Student: The target is the addiction module toxin RelE from Candidatus Kaiserbacteria: MYSIVSSHRFSRSLKKIQTSGTFSTSAASNFELIVICLKRGQAVLTTRRDHALASDMSAYRECHIKGDLLLVYRRFDSELIIELVDIGTHAQIFG

The starting binder is a nanobody, numbered sequentially along its chain: QVQLVESGGGSVQAGGSLRLSCAASGSGFDINTMGWYRQAPGKQRELVAAILAGIVIYYADFVKGRFTISRDNAKNTVYLQMNSLKPEDTAVYYCKAVAIDERNPDEVYDYWGQGTQVTVSS

Folding the sequences together gives this model.
Amino acid sequence: MYSIVSSHRFSRSLKKIQTSGTFSTSAASNFELIVICLKRGQAVLTTRRDHALASDMSAYRECHIKGDLLLVYRRFDSELIIELVDIGTHAQIFG
Amino acid sequence: QVQLVESGGGSVQAGGSLRLSCAASGSGFDINTMGWYRQAPGKQRELVAAILAGIVIYYADFVKGRFTISRDNAKNTVYLQMNSLKPEDTAVYYCKAVAIDERNPDEVYDYWGQGTQVTVSS
């Protein structure tokens, strides 16, 4: 089972989203489900459109928490670690 | 199996404060989420606050900055500091944990405490 860690970038982005009020109850529930799947080493559900990022960031994966709210993460299979890298809209993460 | 023991409830006048504690015990489980729910007589049980994945703090809208959730990971203990209490906060408060069986990760369980009464008088 994987351990979850968060980057400083994730923590700052999360604070912004929570302060703006865009982290709804349903987003919190979906985030929990995603993290449980990641800890179990299971594939994220296809309805969350999980995929590897473009070639210059191909070590990272993104999935949809709700609507345009995204989670960016990375897996370290040898260490059994999932790093939560960023959270936010596509524009906030990549823009 | 995970066992949850709540403490810290009681009676207080409006405007007062209480601090709830919930200690989780048990082996062979990864405790992903800990949080607090409440239920007033004749109402549905509702989420108050939670720490998701040990990282993400969520508060219900009615909290409005009056309550603070925290967790001591070394003790597997979650706290709810409740300030500026109102009579509307009168309820039984339940601790909840969402846990993954480390030996059988397909098994995810909800565990609930027995509840602790909070009474706020005007």

Where do they meet?

Tutor: On the target's helices, including F10, L14, A28, F31, E32, V35, I36, K39 and R40, along with strand residue I4 and loop residues M1 and F23. The nanobody uses all three CDR loops. Every structure and binding effect here is computed, not measured in a laboratory.

Student: Binder T33 hydrogen-bonds to target E32, and binder I100 rests on target M1, I36 and R40. What is the predicted impact of T33I with I100T on binding strength?

Tutor: Predicted strength decreases sharply, and no reliable pose emerges. Losing a hydroxyl at 33 or hydrophobic bulk at 100 could be responsible. The starting sequence remains our working design.

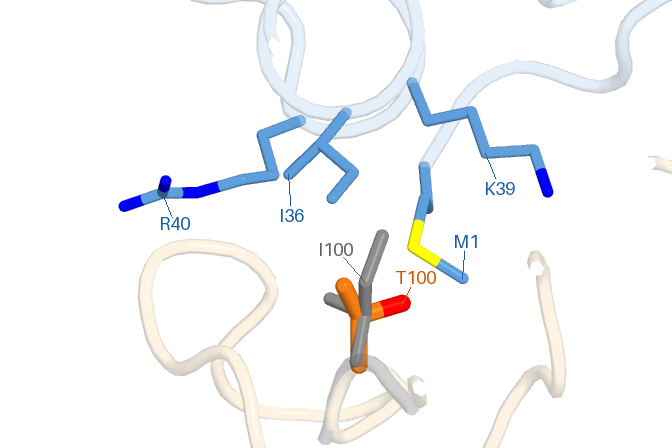
I100T overlaid on the earlier pose near target M1, I36, K39 and R40, with the old side chain gray, the new orange and target residues blue. Here and below, any dashes link polar atoms that lie close in one sampled model; some don't hold up in repeat predictions, and the text doesn't count them.

Student: Binder A53 touches target V35, and binder P105 makes a backbone hydrogen bond to target R40. How do A53V and P105T affect the modelled bound state?

Tutor: It is stabilised, and both changes enter the working design. V53 reaches target F31 and E32 as well as V35, while T105 keeps the backbone bond and adds target M1. Fuller packing probably helps, though either change could deserve the credit.

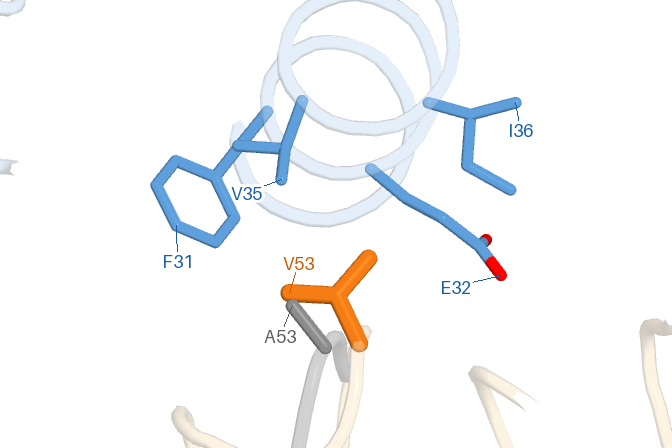
A53V beside target F31, E32, V35 and I36.

Student: With binder T105 now against target M1 and R40, does T105E hurt or help predicted binding?

Tutor: It hurts badly, leaving no dependable pose. A nearby arginine might seem inviting, but the bond to it uses the backbone, and a carboxylate may sit poorly against the target's methionine.

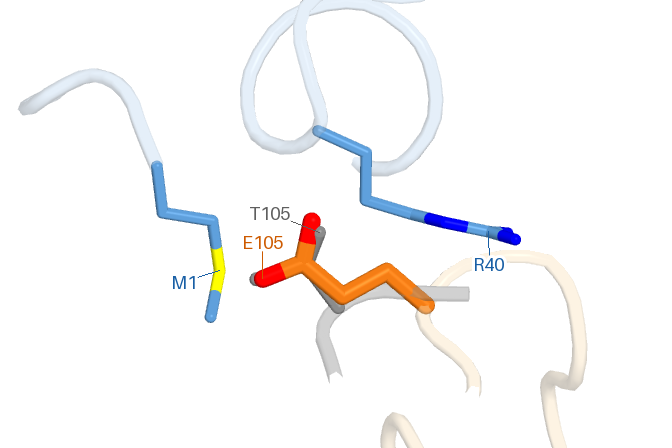
T105E beside target M1 and R40.

Student: Binder T33 bonds to target E32, and binder L52 covers target A28 and F31. Claim: the T33S, L52G variant and the working design are predicted to bind about equally. True or false?

Tutor: False; the variant is predicted to bind far worse, with no convincing placement. Serine keeps a hydroxyl whereas glycine removes a whole side chain, so I suspect L52G, without proof.

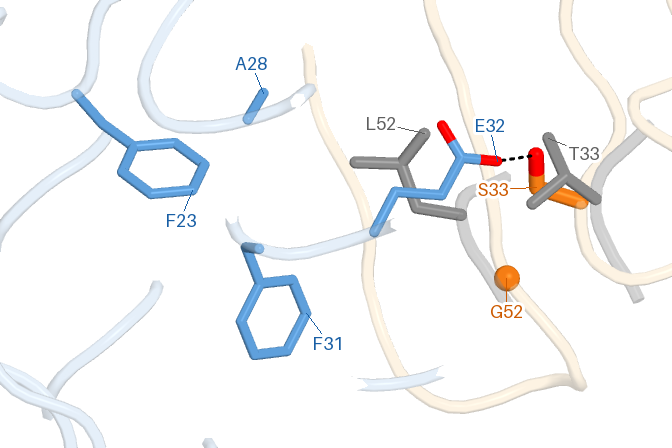
L52G and T33S near target F23, A28, F31 and E32.

Student: Binder I55 lies against target I4, and binder V108 against target R40. If we introduce I55M and V108M, should we expect improvement?

Tutor: No, expect a steep decline and an unresolved pose. Long, flexible methionines may fit poorly where compact, branched side chains sit.

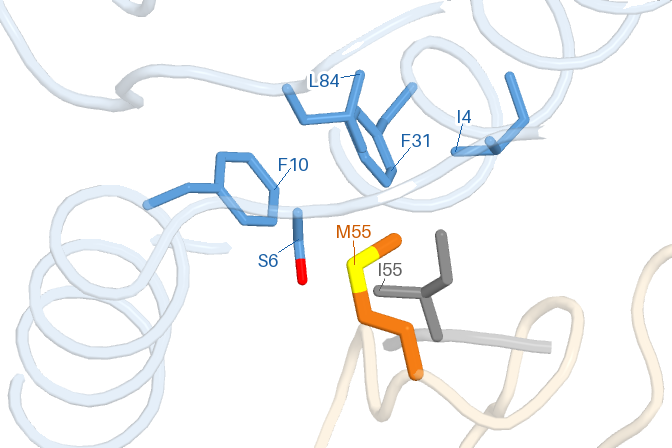
I55M near target I4, S6, F10, F31 and L84.

Student: Binder V53 meets target F31, E32 and V35. Binder Y58 lies along target F23, S24, T25 and A28, hydrogen-bonding to T25. Does the V53L, Y58G variant gain or lose predicted affinity?

Tutor: It loses predicted affinity. The binder shifts, L53 moves to target I4, and G58 only grazes target Q18. Removing the ring plausibly costs an anchor, although the larger leucine may also displace the loop.

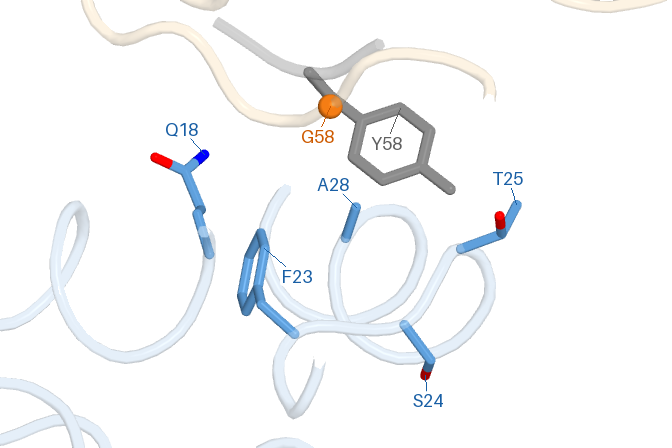
Y58G near target Q18, F23, S24, T25 and A28.

Student: Binder L52 contacts target A28 and F31, and binder I100 contacts target M1 and R40. What do L52P and I100V do to computed binding strength?

Tutor: It falls steeply, and the model finds no trustworthy arrangement. Proline may distort CDR2, and valine shortens the reach of CDR3.

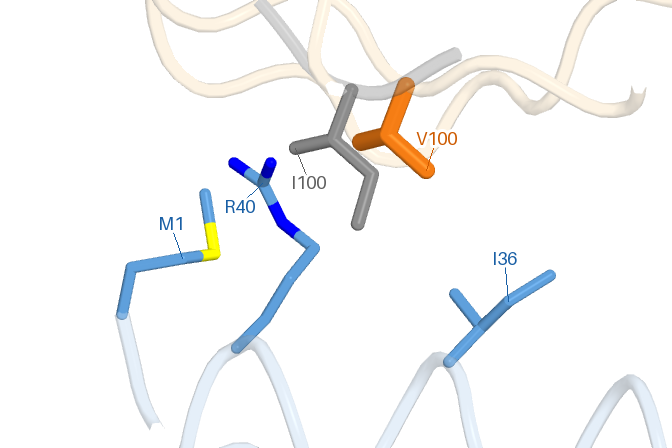
I100V near target M1, I36 and R40.

Student: Binder N32 touches and hydrogen-bonds to target K39. How would you characterise the effect of N32D on the predicted bound state?

Tutor: It is destabilised, even though D32 forms a salt bridge with K39. The contacts don't explain this. Perhaps a second acid crowds binder D30, which already pairs with that lysine.

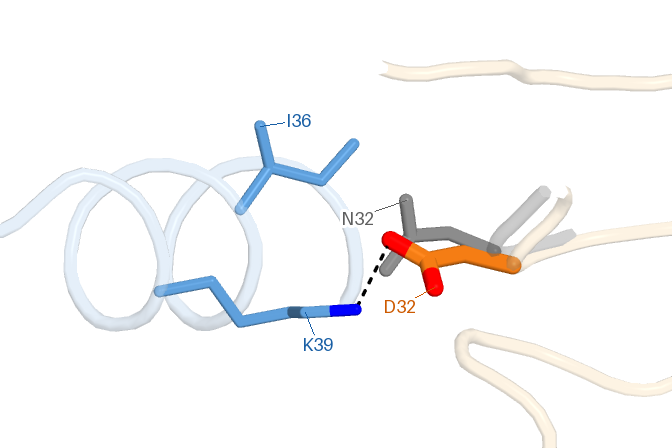
N32D beside target I36 and K39.

Student: Binder I55 sits on target I4, while binder V98 just brushes target E32 and I36. Do I55Y and V98I hurt or help in the model?

Tutor: They hurt greatly, and no credible pose remains. Both add bulk, so crowding is possible at either position.

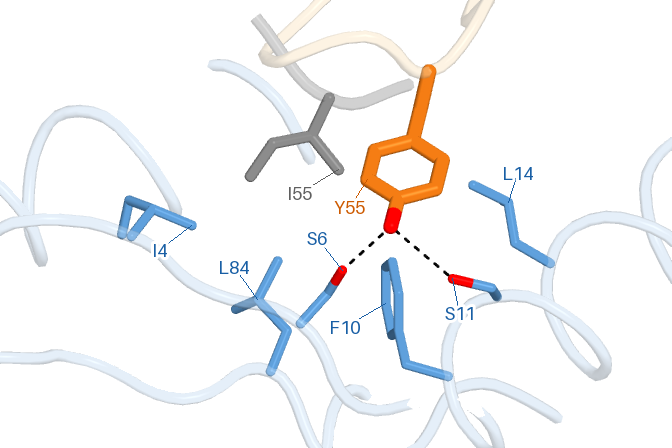
I55Y near target I4, S6, F10, L14 and L84.

Student: Binder D106 bonds to target R40 through the backbone. Claim: the D106E variant and the working design have about equal predicted affinity. True or false?

Tutor: True, about equal. E106 keeps the charge and the backbone bond, which presumably cares little about side-chain length. The working design retains D106.

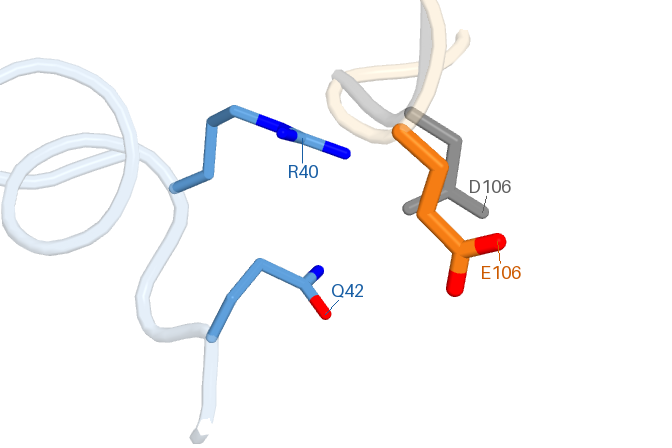
D106E beside target R40 and Q42.

Student: Binder D30 touches target M1 and forms a salt bridge with target K39. If we combine D30N with D106E, at that same R40 contact, should we expect improvement?

Tutor: No, expect a decline. N30 still touches M1 but loses the salt bridge. Since D106E alone is about neutral, the missing charge at 30 is the likely cause.

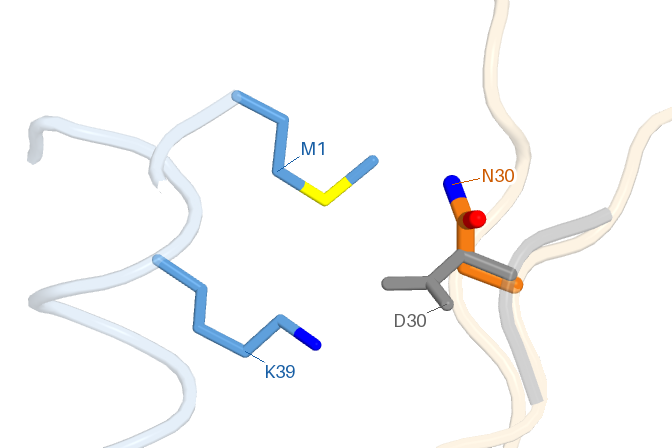
D30N beside target M1 and K39.

Student: Binder Y58 spans target F23, S24, T25 and A28, with hydrogen bonds to T25. Does Y58F gain or lose modelled affinity?

Tutor: It gains modelled affinity and joins the working design. F58 keeps the packing without the hydrogen bonds. The ring seems to be what matters, and the hydroxyl may not repay the cost of shedding its water.

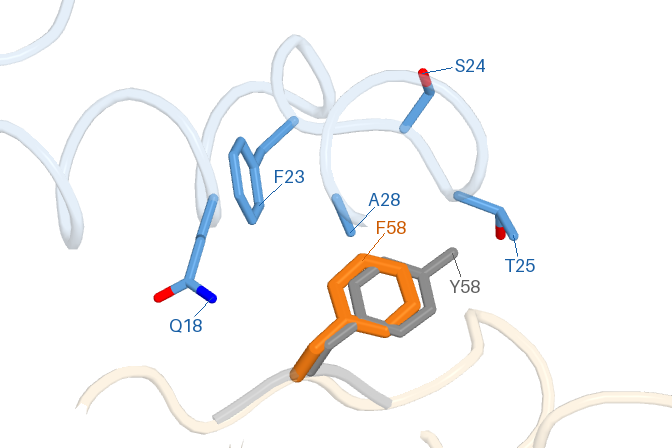
Y58F near target Q18, F23, S24, T25 and A28.

Student: Binder L52 rests on target A28 and F31, and binder I55 on target I4. What is the impact of L52E with I55V on predicted binding strength?

Tutor: It decreases greatly, and the pose becomes uncertain. Glutamate would bring charge to a hydrophobic patch near target E32, which looks unfavorable, but the valine may contribute too.

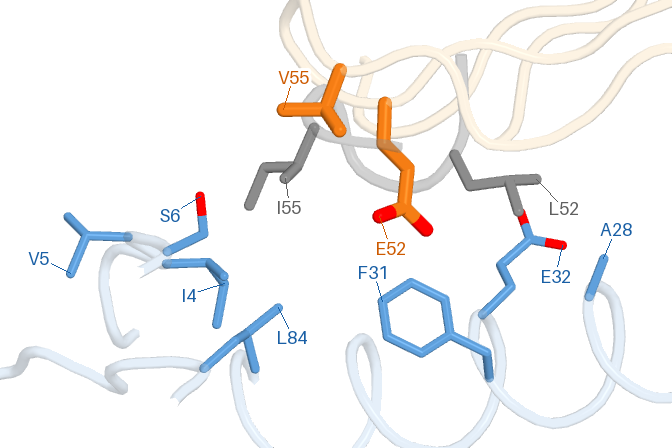
L52E and I55V overlaid on the earlier pose near target I4, A28, F31 and E32.

Student: Binder V56 nestles among target F10, L14, F23 and F31, next to binder I55 on target I4. How do I55P and V56I affect the computed bound state?

Tutor: It is strongly destabilised. P55 has no lasting target contact, I56 loses F23, and binder L52 slips off target A28. Either change could be upsetting the fit of CDR2.

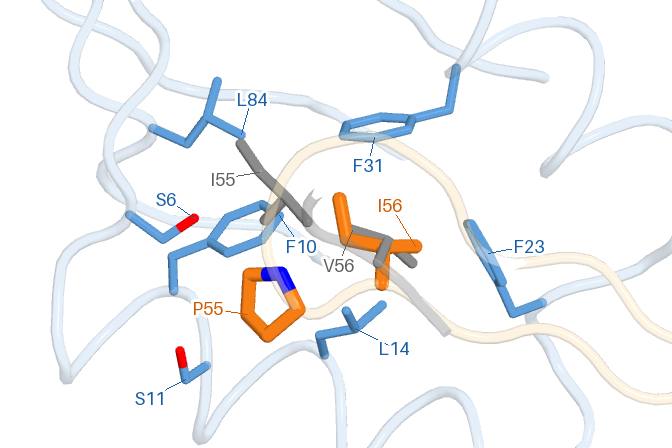
V56I and I55P near target F10, L14, F23 and F31.

Student: Binder I55 touches target I4, and binder T105 touches target M1 while bonding to R40. Does pairing I55V with T105P hurt or help predicted binding?

Tutor: It hurts. V55 still meets I4 and P105 keeps the backbone bond, but the M1 contact goes, which may explain some of the loss. Because this variant holds a pose with V55, L52E looks the likelier cause of the earlier collapse.

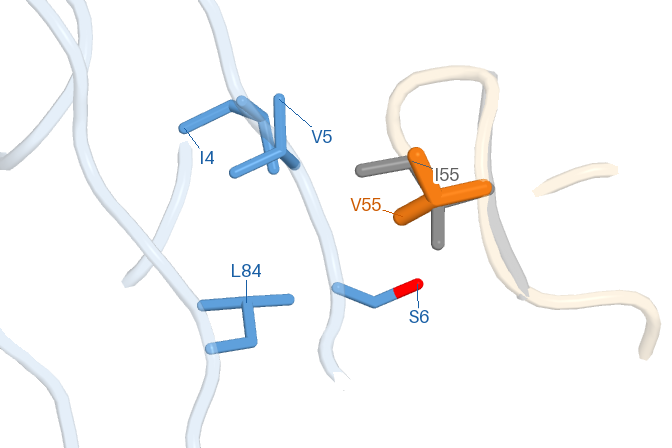
I55V near target I4, V5, S6 and L84.

Student: Binder D30 pairs with target K39, and binder F58 covers target F23 through T25, plus A28. Claim: the D30Q, F58W variant is predicted to bind about as well as the working design. True or false?

Tutor: False; it is predicted to bind much worse. Q30 trades the salt bridge for a hydrogen bond. W58 bonds to the backbone of target F23 but loses S24. The lost charge echoes D30N, and the larger ring may add strain.

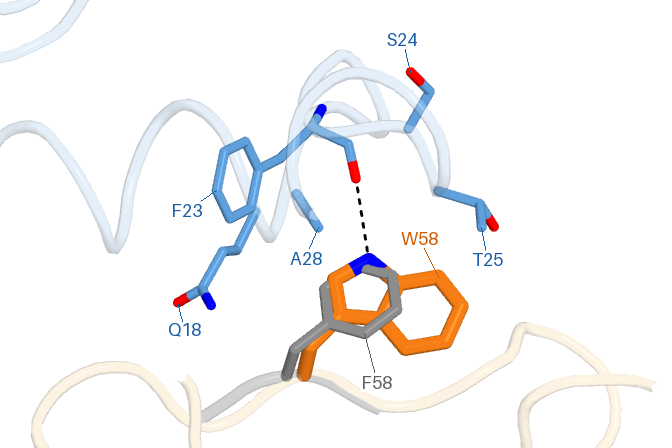
F58W near target Q18, F23, S24, T25 and A28.

Student: Binder N32 touches and bonds to target K39, and binder D106 has its backbone bond to target R40. If we introduce N32S and D106Y, should we expect improvement?

Tutor: Yes, improvement is expected, and both are carried forward. S32 keeps the bond to K39. Y106 keeps the one to R40, while lying against target M1 and hydrogen-bonding to its backbone. Binder E102 also reaches M1 as T105 lets go, and binder I100 gains K39. Better coverage of the target's N-terminus is a plausible reason, though neither change is tested alone.

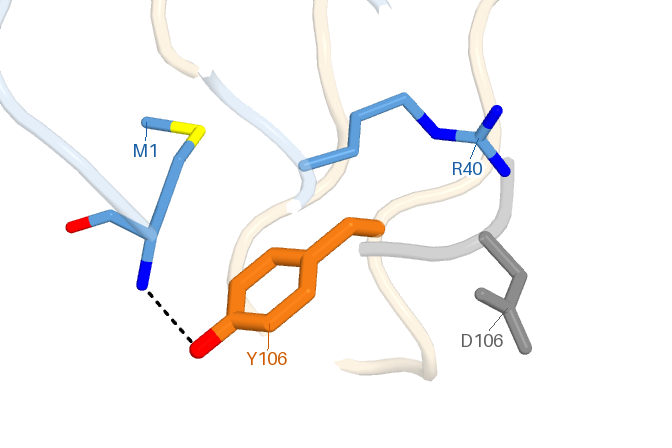
D106Y near target M1 and R40, with the old binder overlaid on the new pose.

Student: Binder S32 bonds to target K39, and binder V56 sits among target F10, L14, F23 and F31. Does the S32N, V56I variant gain or lose predicted affinity?

Tutor: It loses a great deal in the prediction. N32 still bonds to K39, but I56 loses F10, and binder I55 and F58 leave target I4 and F23 respectively. Both variants containing V56I fare very poorly, suggesting a pocket sized for valine, though each carries another change.

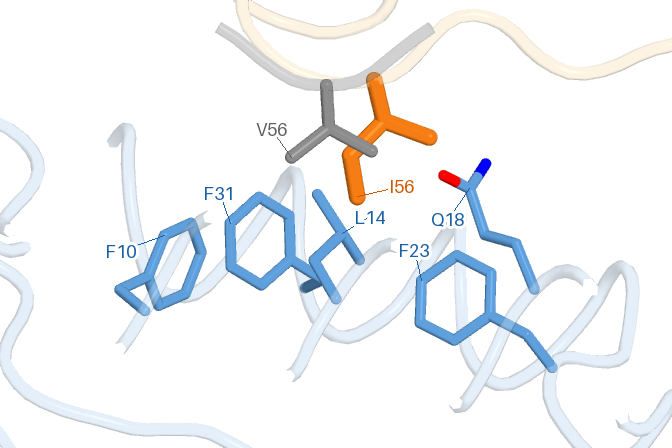
V56I near target F10, L14, Q18, F23 and F31.

Student: Again we have binder S32 bonded to target K39 and binder I55 on target I4. What do S32I and I55D do to modelled binding strength?

Tutor: It decreases. I32 leans on target I36 and K39 without the hydrogen bond, and D55 leaves I4, merely skimming target L14 and Q18. Each change probably mismatches the polarity of its surroundings.

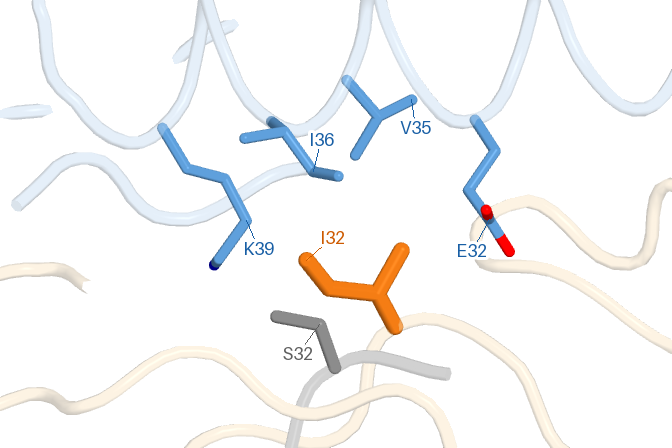
S32I near target E32, V35, I36 and K39.

Student: Which design comes out best overall?

Tutor: The working design, carrying N32S, A53V, Y58F, P105T and D106Y. It has a confidently modelled interface and is predicted to bind far better than the start.

Its sequence is: QVQLVESGGGSVQAGGSLRLSCAASGSGFDISTMGWYRQAPGKQRELVAAILVGIVIFYADFVKGRFTISRDNAKNTVYLQMNSLKPEDTAVYYCKAVAIDERNTYEVYDYWGQGTQVTVSS

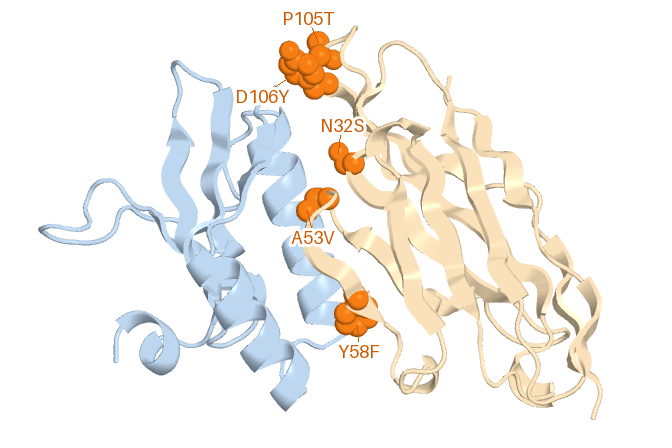
The final complex, with the target pale blue, the binder pale orange and side chains that differ from the start as orange spheres.

Student: So what does this target want from a binder?

Tutor: The predictions favor a closely fitted, hydrophobic CDR2: binder L52 on target A28, V53 on target F31 and V35, I55 on target I4, and V56 in the pocket lined by target F10, L14, F23 and F31. At binder position 58, they favor phenylalanine along the target's F23 to A28 stretch.

In CDR1 they favor an acid at 30 and a small, neutral hydrogen-bonding residue at 32, both facing target K39, with T33 bonding to target E32. In CDR3 they favor I100 and Y106 around target M1 and R40, with the backbone bond to R40 preserved.

They argue against neutralising binder position 30, placing acids at 32 or 105, and putting charge, glycine or proline into the hydrophobic contacts of CDR2. Extra bulk at 55 or 56 also looks risky. Many of these preferences come from paired changes, so they are less certain than those from single ones.